The target is PqqD, coenzyme PQQ synthesis protein D, a small bacterial protein. Its binding site combines a β-strand edge, nearby loops and a helical face of aromatic and charged residues.

Target: MSKLNSLAISENGFIFKPSTGESFTTNEIGLLIISFLKQGKTADEIINEITKEFDVDAISAGRDLYEYLDFLKREKMLD

Starting antibody Fv: VH: QITLKESGPTLVKPTQTLTLTCTFSGFSPSSTYRADSWIRQPPGKALEWLALIAASIFTANNPSLKSRLTVTKDTSKNQVVLTMTNMDPVDTATYYCAREDDSASFAYWGQGTLVTVSS VL: DIQMTQSPSSLSTSVGDRVTITCRASQGIDDELAWYQQKPGKAPKLLIYEASSLQSGVASRFSGSGSGTDFTFTISSLQPEDVATYFCQQYYLVSSTFGQGTKLEIK

In silico complex, binder last:
Amino acid sequence: MSKLNSLAISENGFIFKPSTGESFTTNEIGLLIISFLKQGKTADEIINEITKEFDVDAISAGRDLYEYLDFLKREKMLD
Amino acid sequence: QITLKESGPTLVKPTQTLTLTCTFSGFSPSSTYRADSWIRQPPGKALEWLALIAASIFTANNPSLKSRLTVTKDTSKNQVVLTMTNMDPVDTATYYCAREDDSASFAYWGQGTLVTVSS
Amino acid sequence: DIQMTQSPSSLSTSVGDRVTITCRASQGIDDELAWYQQKPGKAPKLLIYEASSLQSGVASRFSGSGSGTDFTFTISSLQPEDVATYFCQQYYLVSSTFGQGTKLEIK
């Protein structure tokens, strides 16, 4: 939660990680996931929102969400 | 066992755009996954990391090449695609795809494909 | 970015000998260092991760140590099948970098 708030994130999907000076790119779905995490939504809530907004099934969205969360944790961008 | 295989052209001309596809096969329920990367090795030289993609939507590119590189992932086809613009003879190398496990080390590699850039 | 300086660039020794290869990082990388083996015409094979953790299925004669900037890779007793080039890799940054390699040969 607090680690998410320290990231510099643009509307175009640019993410700057101050702790390492590295930058990353994500897309509209990735930005939406970060927004929902900042709102305190659960994984099930986020999966449901993704399937409403995009042409993806819940199984695929769930798999992608958990991979994204794991990557954020590894990179110390998520608590 | 997860198997990776690179495919695409083996000869390109200077200024052309290279497109390489990495196809994944096999599954391991216990294996961890973090990201997929492209790595190249010029003949007789060190490995150079190019770019990664995680969760189909998170990417990072080698800063020295980032404007030339695009990585996308199609999970329905189990494919990761590298696009590299404005190829030059210095880009001649063996190109590998590799998958990181939870240790962030490249535990799984494709066999590699040699791409030669010449007139 | 983080430069990895590997030493020696080549090494020729005898079966049964102890082999030592070193890597130095241009800045601290904690223990986020891996060692790979690459045989001619083949992809690299991961041997060691987290500086000292042995990858599953890798022979116990391979080991690694170190933290921070100075790292060591050891083959306790060289075998004929260990003829290869060995690389270190830092993955402290996402933009990871590799050592130039150590070519290992048998006399």

Nothing here is measured: all structures and outcomes are computed predictions. Binder residues are marked HC (heavy chain) or LC (light chain), and unmarked residues belong to the target. Numbering runs sequentially along each chain.

HC T59, in CDR-H2, shares a backbone hydrogen bond with strand residue T25. Should HC T59S go into affinity maturation?

Prediction: Optional; binding seems unaffected. Serine keeps the bond, which presumably has no need of threonine's methyl group. The starting design remains the incumbent, the best so far, on which each variant is built.

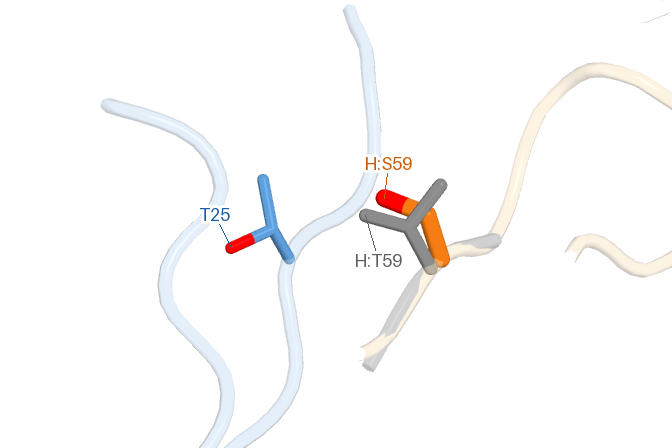
HC T59S beside T25, with the old side chain gray, the new one orange and target residues blue. Only one of the repeated predictions is pictured each time, with dashes for its possible hydrogen bonds; the text follows the consensus of the predictions, so the two can differ.

In CDR-H1, HC Y33 touches E67 and HC A35 touches F71. In CDR-L3, LC V94 meets F24 and E75 and hydrogen-bonds to E22 through backbone. True or false: HC Y33K, HC A35L and LC V94R together would favor binding over the incumbent?

Prediction: False; they would disfavor it. No reliable bound arrangement emerges, so contacts cannot explain the loss.

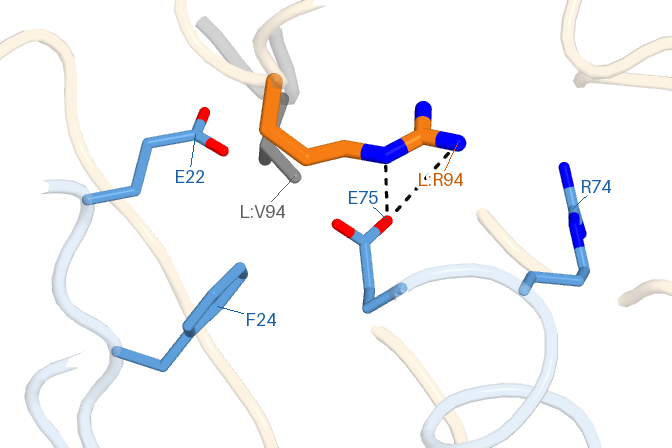
LC V94R with E22, F24, R74 and E75.

LC V94S alone puts a small polar group at that same spot beside E22, F24 and E75. Does it improve on the incumbent?

Prediction: Yes, binding improves greatly, and this variant becomes the incumbent. Serine keeps the E22 and F24 contacts and hydrogen-bonds to E75; a hydroxyl probably suits these acidic neighbors better than valine does. Elsewhere, HC F58 trades F24 and M77 for L72, and LC S95 loses its bond to E22.

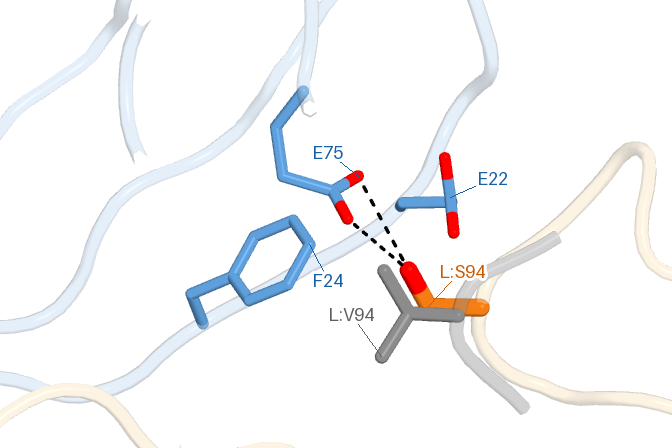
LC V94S with E22, F24 and E75.

HC F58, in CDR-H2, now lies against I15, T26, Y68, F71 and L72. What outcome do you expect from HC F58M?

Prediction: Likely improved binding, and the mutation is carried forward. Methionine contacts F24, Y68, F71 and L72, while HC A35 and HC L52 reach F71 and HC S56 gains a backbone hydrogen bond to N27. A flexible hydrophobic chain may fit this aromatic patch better than a rigid ring.

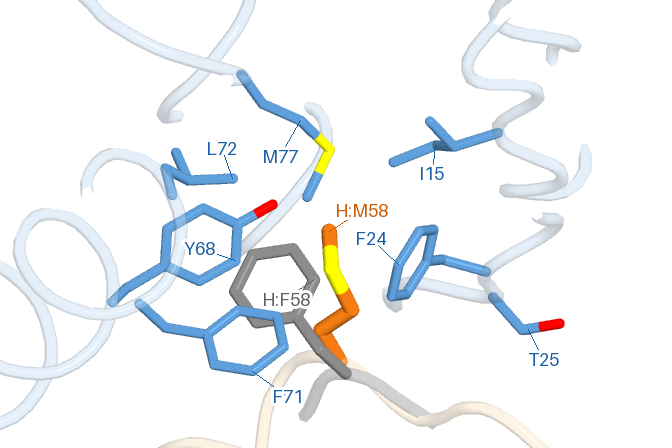
HC F58M among I15, F24, Y68, F71 and L72.

Next door, HC I57 rests on D64 and Y68 and makes backbone hydrogen bonds with T26 and N27. What is the consequence of HC I57D?

Prediction: Reduced binding. The antibody shifts, aspartate only grazes T25 and N27, and HC A35 leaves F71. In this loop, a carboxylate is probably a poor substitute for a hydrophobic group beside acidic D64.

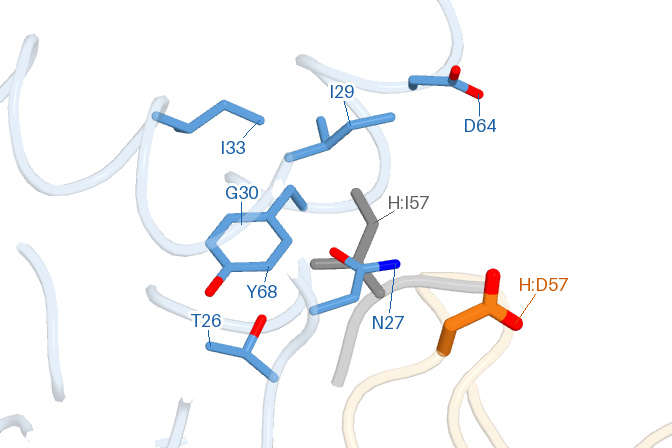
HC I57D with T26, N27, D64 and Y68.

HC S103, in CDR-H3, has no persistent target contact. Should HC S103G go into affinity maturation?

Prediction: Optional; binding seems unaffected, and the incumbent stays. Glycine makes no lasting contact either, which likely explains the indifference.

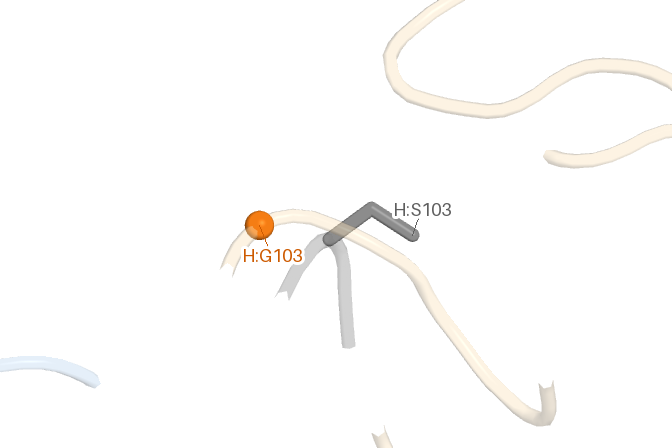
HC S103G, with no target residue near enough to draw.

HC S56 has its backbone bond to N27. In CDR-H3, HC E100 forms a salt bridge with R74, while HC D102 has no stable partner. True or false: combining HC S56M, HC E100Q and HC D102G would favor binding?

Prediction: False; it would strongly disfavor binding. Methionine keeps the N27 bond, but neither CDR-H3 position engages the target. New CDR-H1 contacts with E67, F71 and R74 apparently do not compensate. The lost salt bridge may contribute, though this variant cannot isolate it.

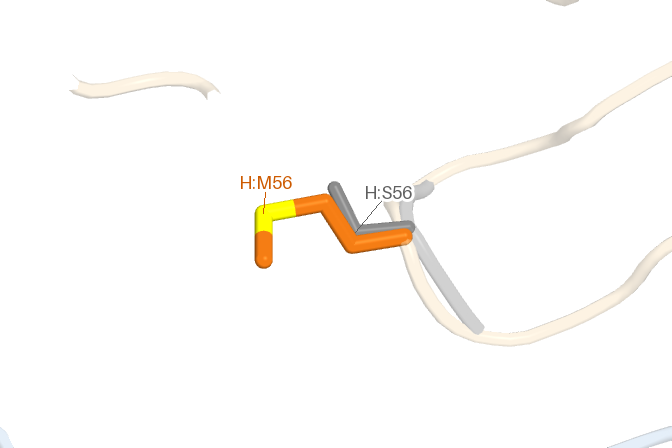
HC S56M, with no target residue near enough to draw.

HC A54 touches F71, HC E100 pairs with R74, and LC L93 leans on T20 and E22. Does a variant with HC A54R, HC E100Y and LC L93K improve on the incumbent?

Prediction: No, binding declines sharply. The complex is too uncertain to interpret, although a bulky, charged arginine beside F71 is a plausible liability.

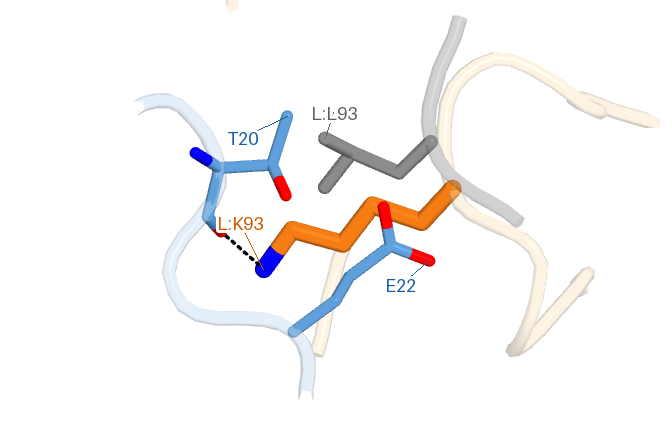
LC L93K with T20 and E22.

What do you expect from HC S56M alone, at the CDR-H2 position whose only contact is the backbone bond to N27?

Prediction: Likely impaired binding. That bond persists and methionine adds no packing, so the contacts leave the decline unexplained.

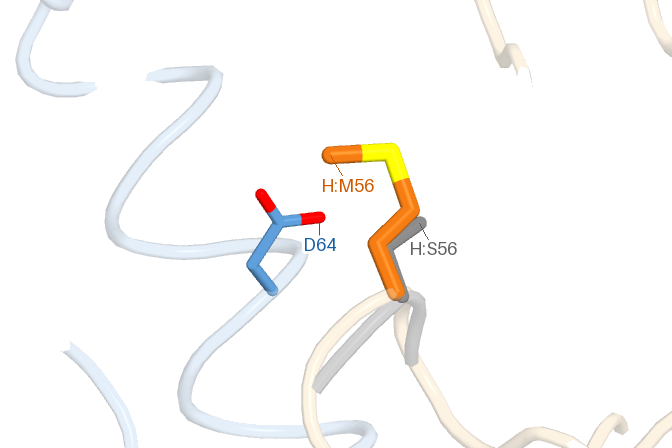
HC S56M near D64.

LC S96, in CDR-L3, makes no consistent contact. What is the consequence of LC S96R?

Prediction: Essentially unaltered binding, so the incumbent stays. Arginine forms a salt bridge with E75 but also approaches positively charged R74, and the attraction and repulsion may cancel.

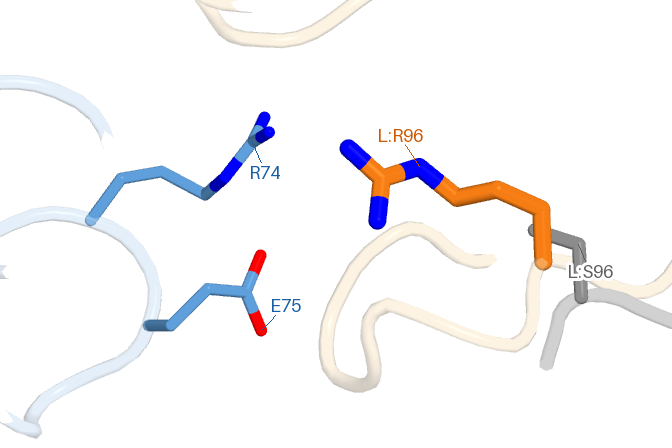
LC S96R with R74 and E75.

HC Y33 touches E67, HC A55 touches E67 and Y68, and HC A60 sits against F24. Should HC Y33K, HC A55K and HC A60L go into affinity maturation together?

Prediction: No; they seem to undermine binding severely. HC K33 merely brushes D70, HC K55 pairs with E67, HC L60 contacts E22 and F24, and HC I57 loses D64. The alanine sites may need small residues, or the tyrosine may be missed; a new salt bridge is evidently no guarantee.

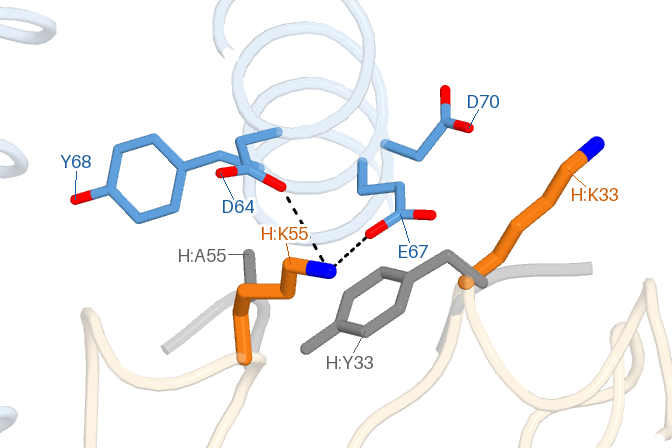
HC A55K and HC Y33K with D64, E67, Y68 and D70.

HC E100D shortens the acidic side chain that pairs with R74. True or false: it would favor binding?

Prediction: False; binding would be about the same. Aspartate loses steady contact with the target, suggesting that this salt bridge is dispensable and that its loss alone does not explain the earlier declines.

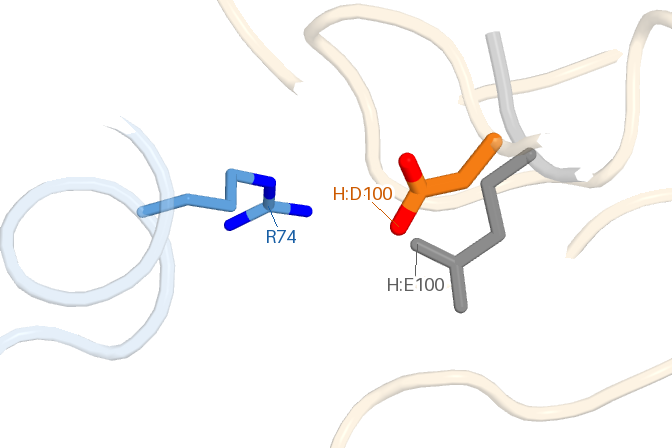
HC E100D near R74.

LC L93, in CDR-L3, lies against T20 and E22. Does LC L93S improve on the incumbent?

Prediction: No, binding declines. Serine retains E22 but loses T20, while HC Y33 picks up D70. Leucine's longer nonpolar chain probably covers this part of the target better.

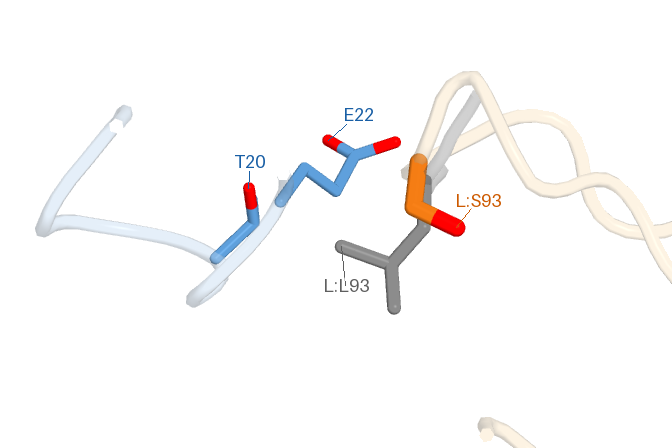
LC L93S with T20 and E22.

HC S56 bonds to N27, HC I57 contacts T26, N27, D64 and Y68, and LC S96 lacks a steady partner. What follows from combining HC S56M, HC I57D and LC S96R?

Prediction: Enhanced binding, and all three enter the new incumbent. The antibody shifts: HC M56 makes backbone bonds with T26 and N27 and nestles against I29, G30, I33, D64 and Y68, while HC D57 touches N27. LC R96 pairs with E75, which loses its bond to LC S94, and CDR-H1 gains contacts with D70 and F71. Methionine seems to inherit isoleucine's role, which may explain why two individually harmful mutations and a neutral one help together.

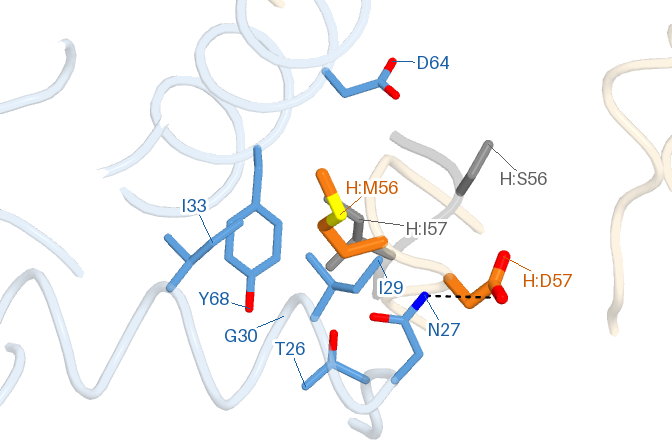
HC S56M and HC I57D with T26, N27, I29, G30, I33, D64 and Y68.

HC M56 now holds that patch, HC M58 touches I15, F24, T26, Y68 and F71, and LC S94 engages E22 and F24. Should the reversions HC M56S, HC M58F and LC S94V go into affinity maturation?

Prediction: No; they seem to undermine binding severely. No dependable complex is available to inspect. Undoing two earlier gains while leaving HC D57 without HC M56 is a plausible cause.

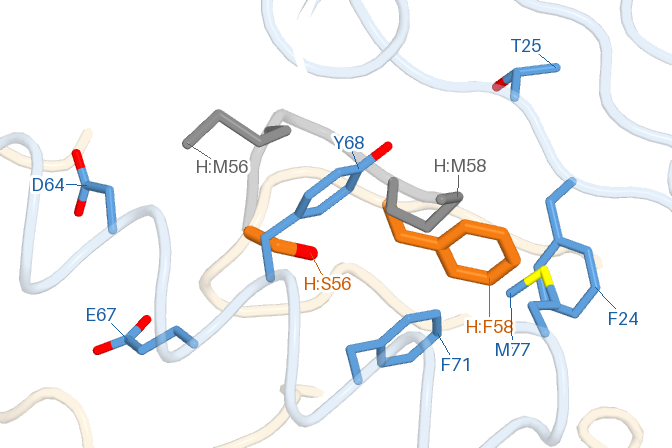
HC M58F and HC M56S laid onto the earlier design's pose, with F24, D64, Y68 and F71.

HC Y33 lies against D70, F71 and R74, HC T59 hydrogen-bonds to T25, and LC E32, in CDR-L1, forms a salt bridge with K76. True or false: HC Y33K, HC T59Y and LC E32Y together would favor binding?

Prediction: False; they would disfavor it. HC K33 only skims E67, HC Y59 keeps just the backbone bond, and LC Y32 touches K76 without charge pairing. LC S94 regains its E75 bond, but HC T32 loses its bond to D70 and HC R34 its bridge to E67. The cost may be spread across these losses.

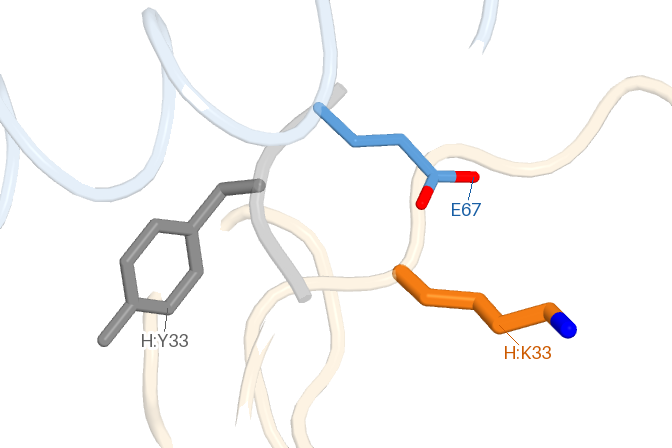
HC Y33K near E67, with the old binder laid onto the new pose.

HC Y33 still meets D70, F71 and R74, HC A55 meets E67 and Y68, and HC A60 meets F24. Does a variant with HC Y33W, HC A55K and HC A60W improve on the incumbent?

Prediction: No, binding declines sharply. HC K55 adds a salt bridge to E67 and HC W60 reaches E22, but HC W33 disengages, and neighboring CDR-H1 interactions with D70, E67 and F71 disappear. Added bulk may unseat that loop, and lysine may compete with HC R34 for E67.

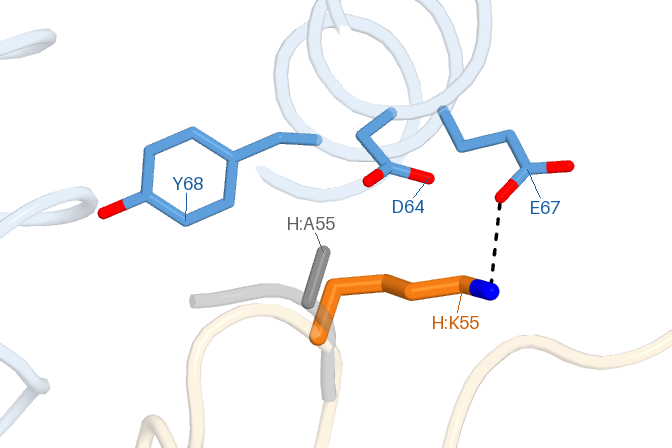
HC A55K with D64, E67 and Y68.

HC T32 touches Y66 and bonds to D70, HC M56 fills the patch around I29 and Y68, and HC D102 has a backbone bond to R74. What do you expect from HC T32G, HC M56G and HC D102G together?

Prediction: Likely comparable binding, so the incumbent stays. HC G32 hardly reaches E67 and D70, methionine's packing vanishes, and HC A35 and HC A104 lose F71 and R74, respectively. The backbone bonds to T26, N27 and R74 survive, suggesting that they matter more here than these side chains.

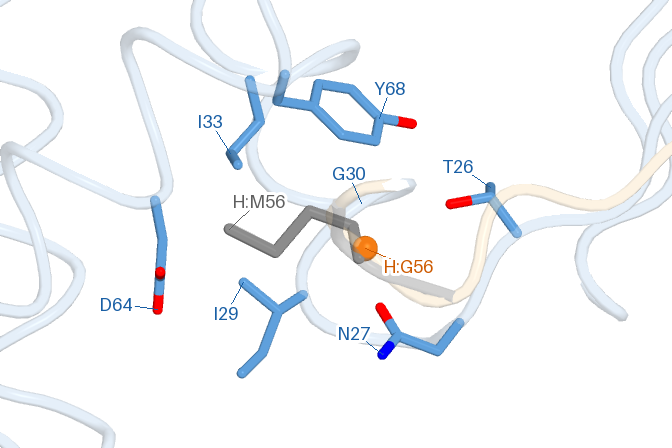
HC M56G with T26, N27, I29, G30, I33, D64 and Y68.

The best design overall carries HC S56M, HC I57D, HC F58M, LC V94S and LC S96R. It is predicted to bind far better than the start, with a confidently modelled interface.

Final design: VH: QITLKESGPTLVKPTQTLTLTCTFSGFSPSSTYRADSWIRQPPGKALEWLALIAAMDMTANNPSLKSRLTVTKDTSKNQVVLTMTNMDPVDTATYYCAREDDSASFAYWGQGTLVTVSS VL: DIQMTQSPSSLSTSVGDRVTITCRASQGIDDELAWYQQKPGKAPKLLIYEASSLQSGVASRFSGSGSGTDFTFTISSLQPEDVATYFCQQYYLSSRTFGQGTKLEIK

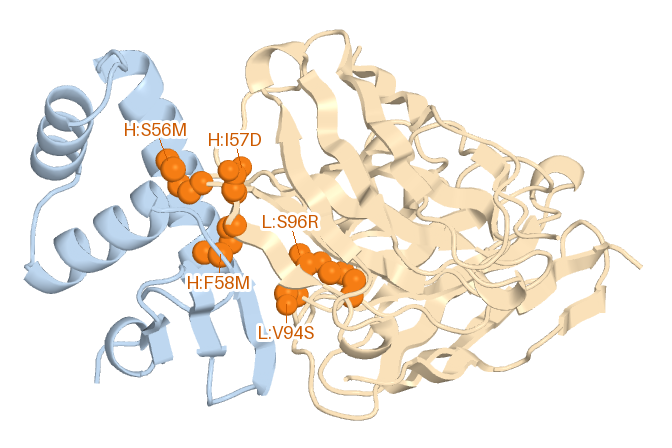
The final complex, with the target pale blue, the binder pale orange and side chains that differ from the start as orange spheres.

The predictions favor a binder whose CDR-H2 makes backbone hydrogen bonds along T25, T26 and N27 while covering F24, Y68 and F71. The clearest preferences are flexible, hydrophobic methionine at HC 58, small, polar serine at LC 94, and leucine over serine at LC 93. HC M56, HC D57 and LC R96 are favored as a set, although that methionine's packing appears replaceable. Combined mutations tentatively support keeping tyrosine at HC 33, small residues at HC 35, 54, 55 and 60, and an acid at LC 32 facing K76.

The predictions argue against introducing HC S56M or HC I57D alone, crowding the alanine positions, or chasing a salt bridge at the expense of the surrounding fit.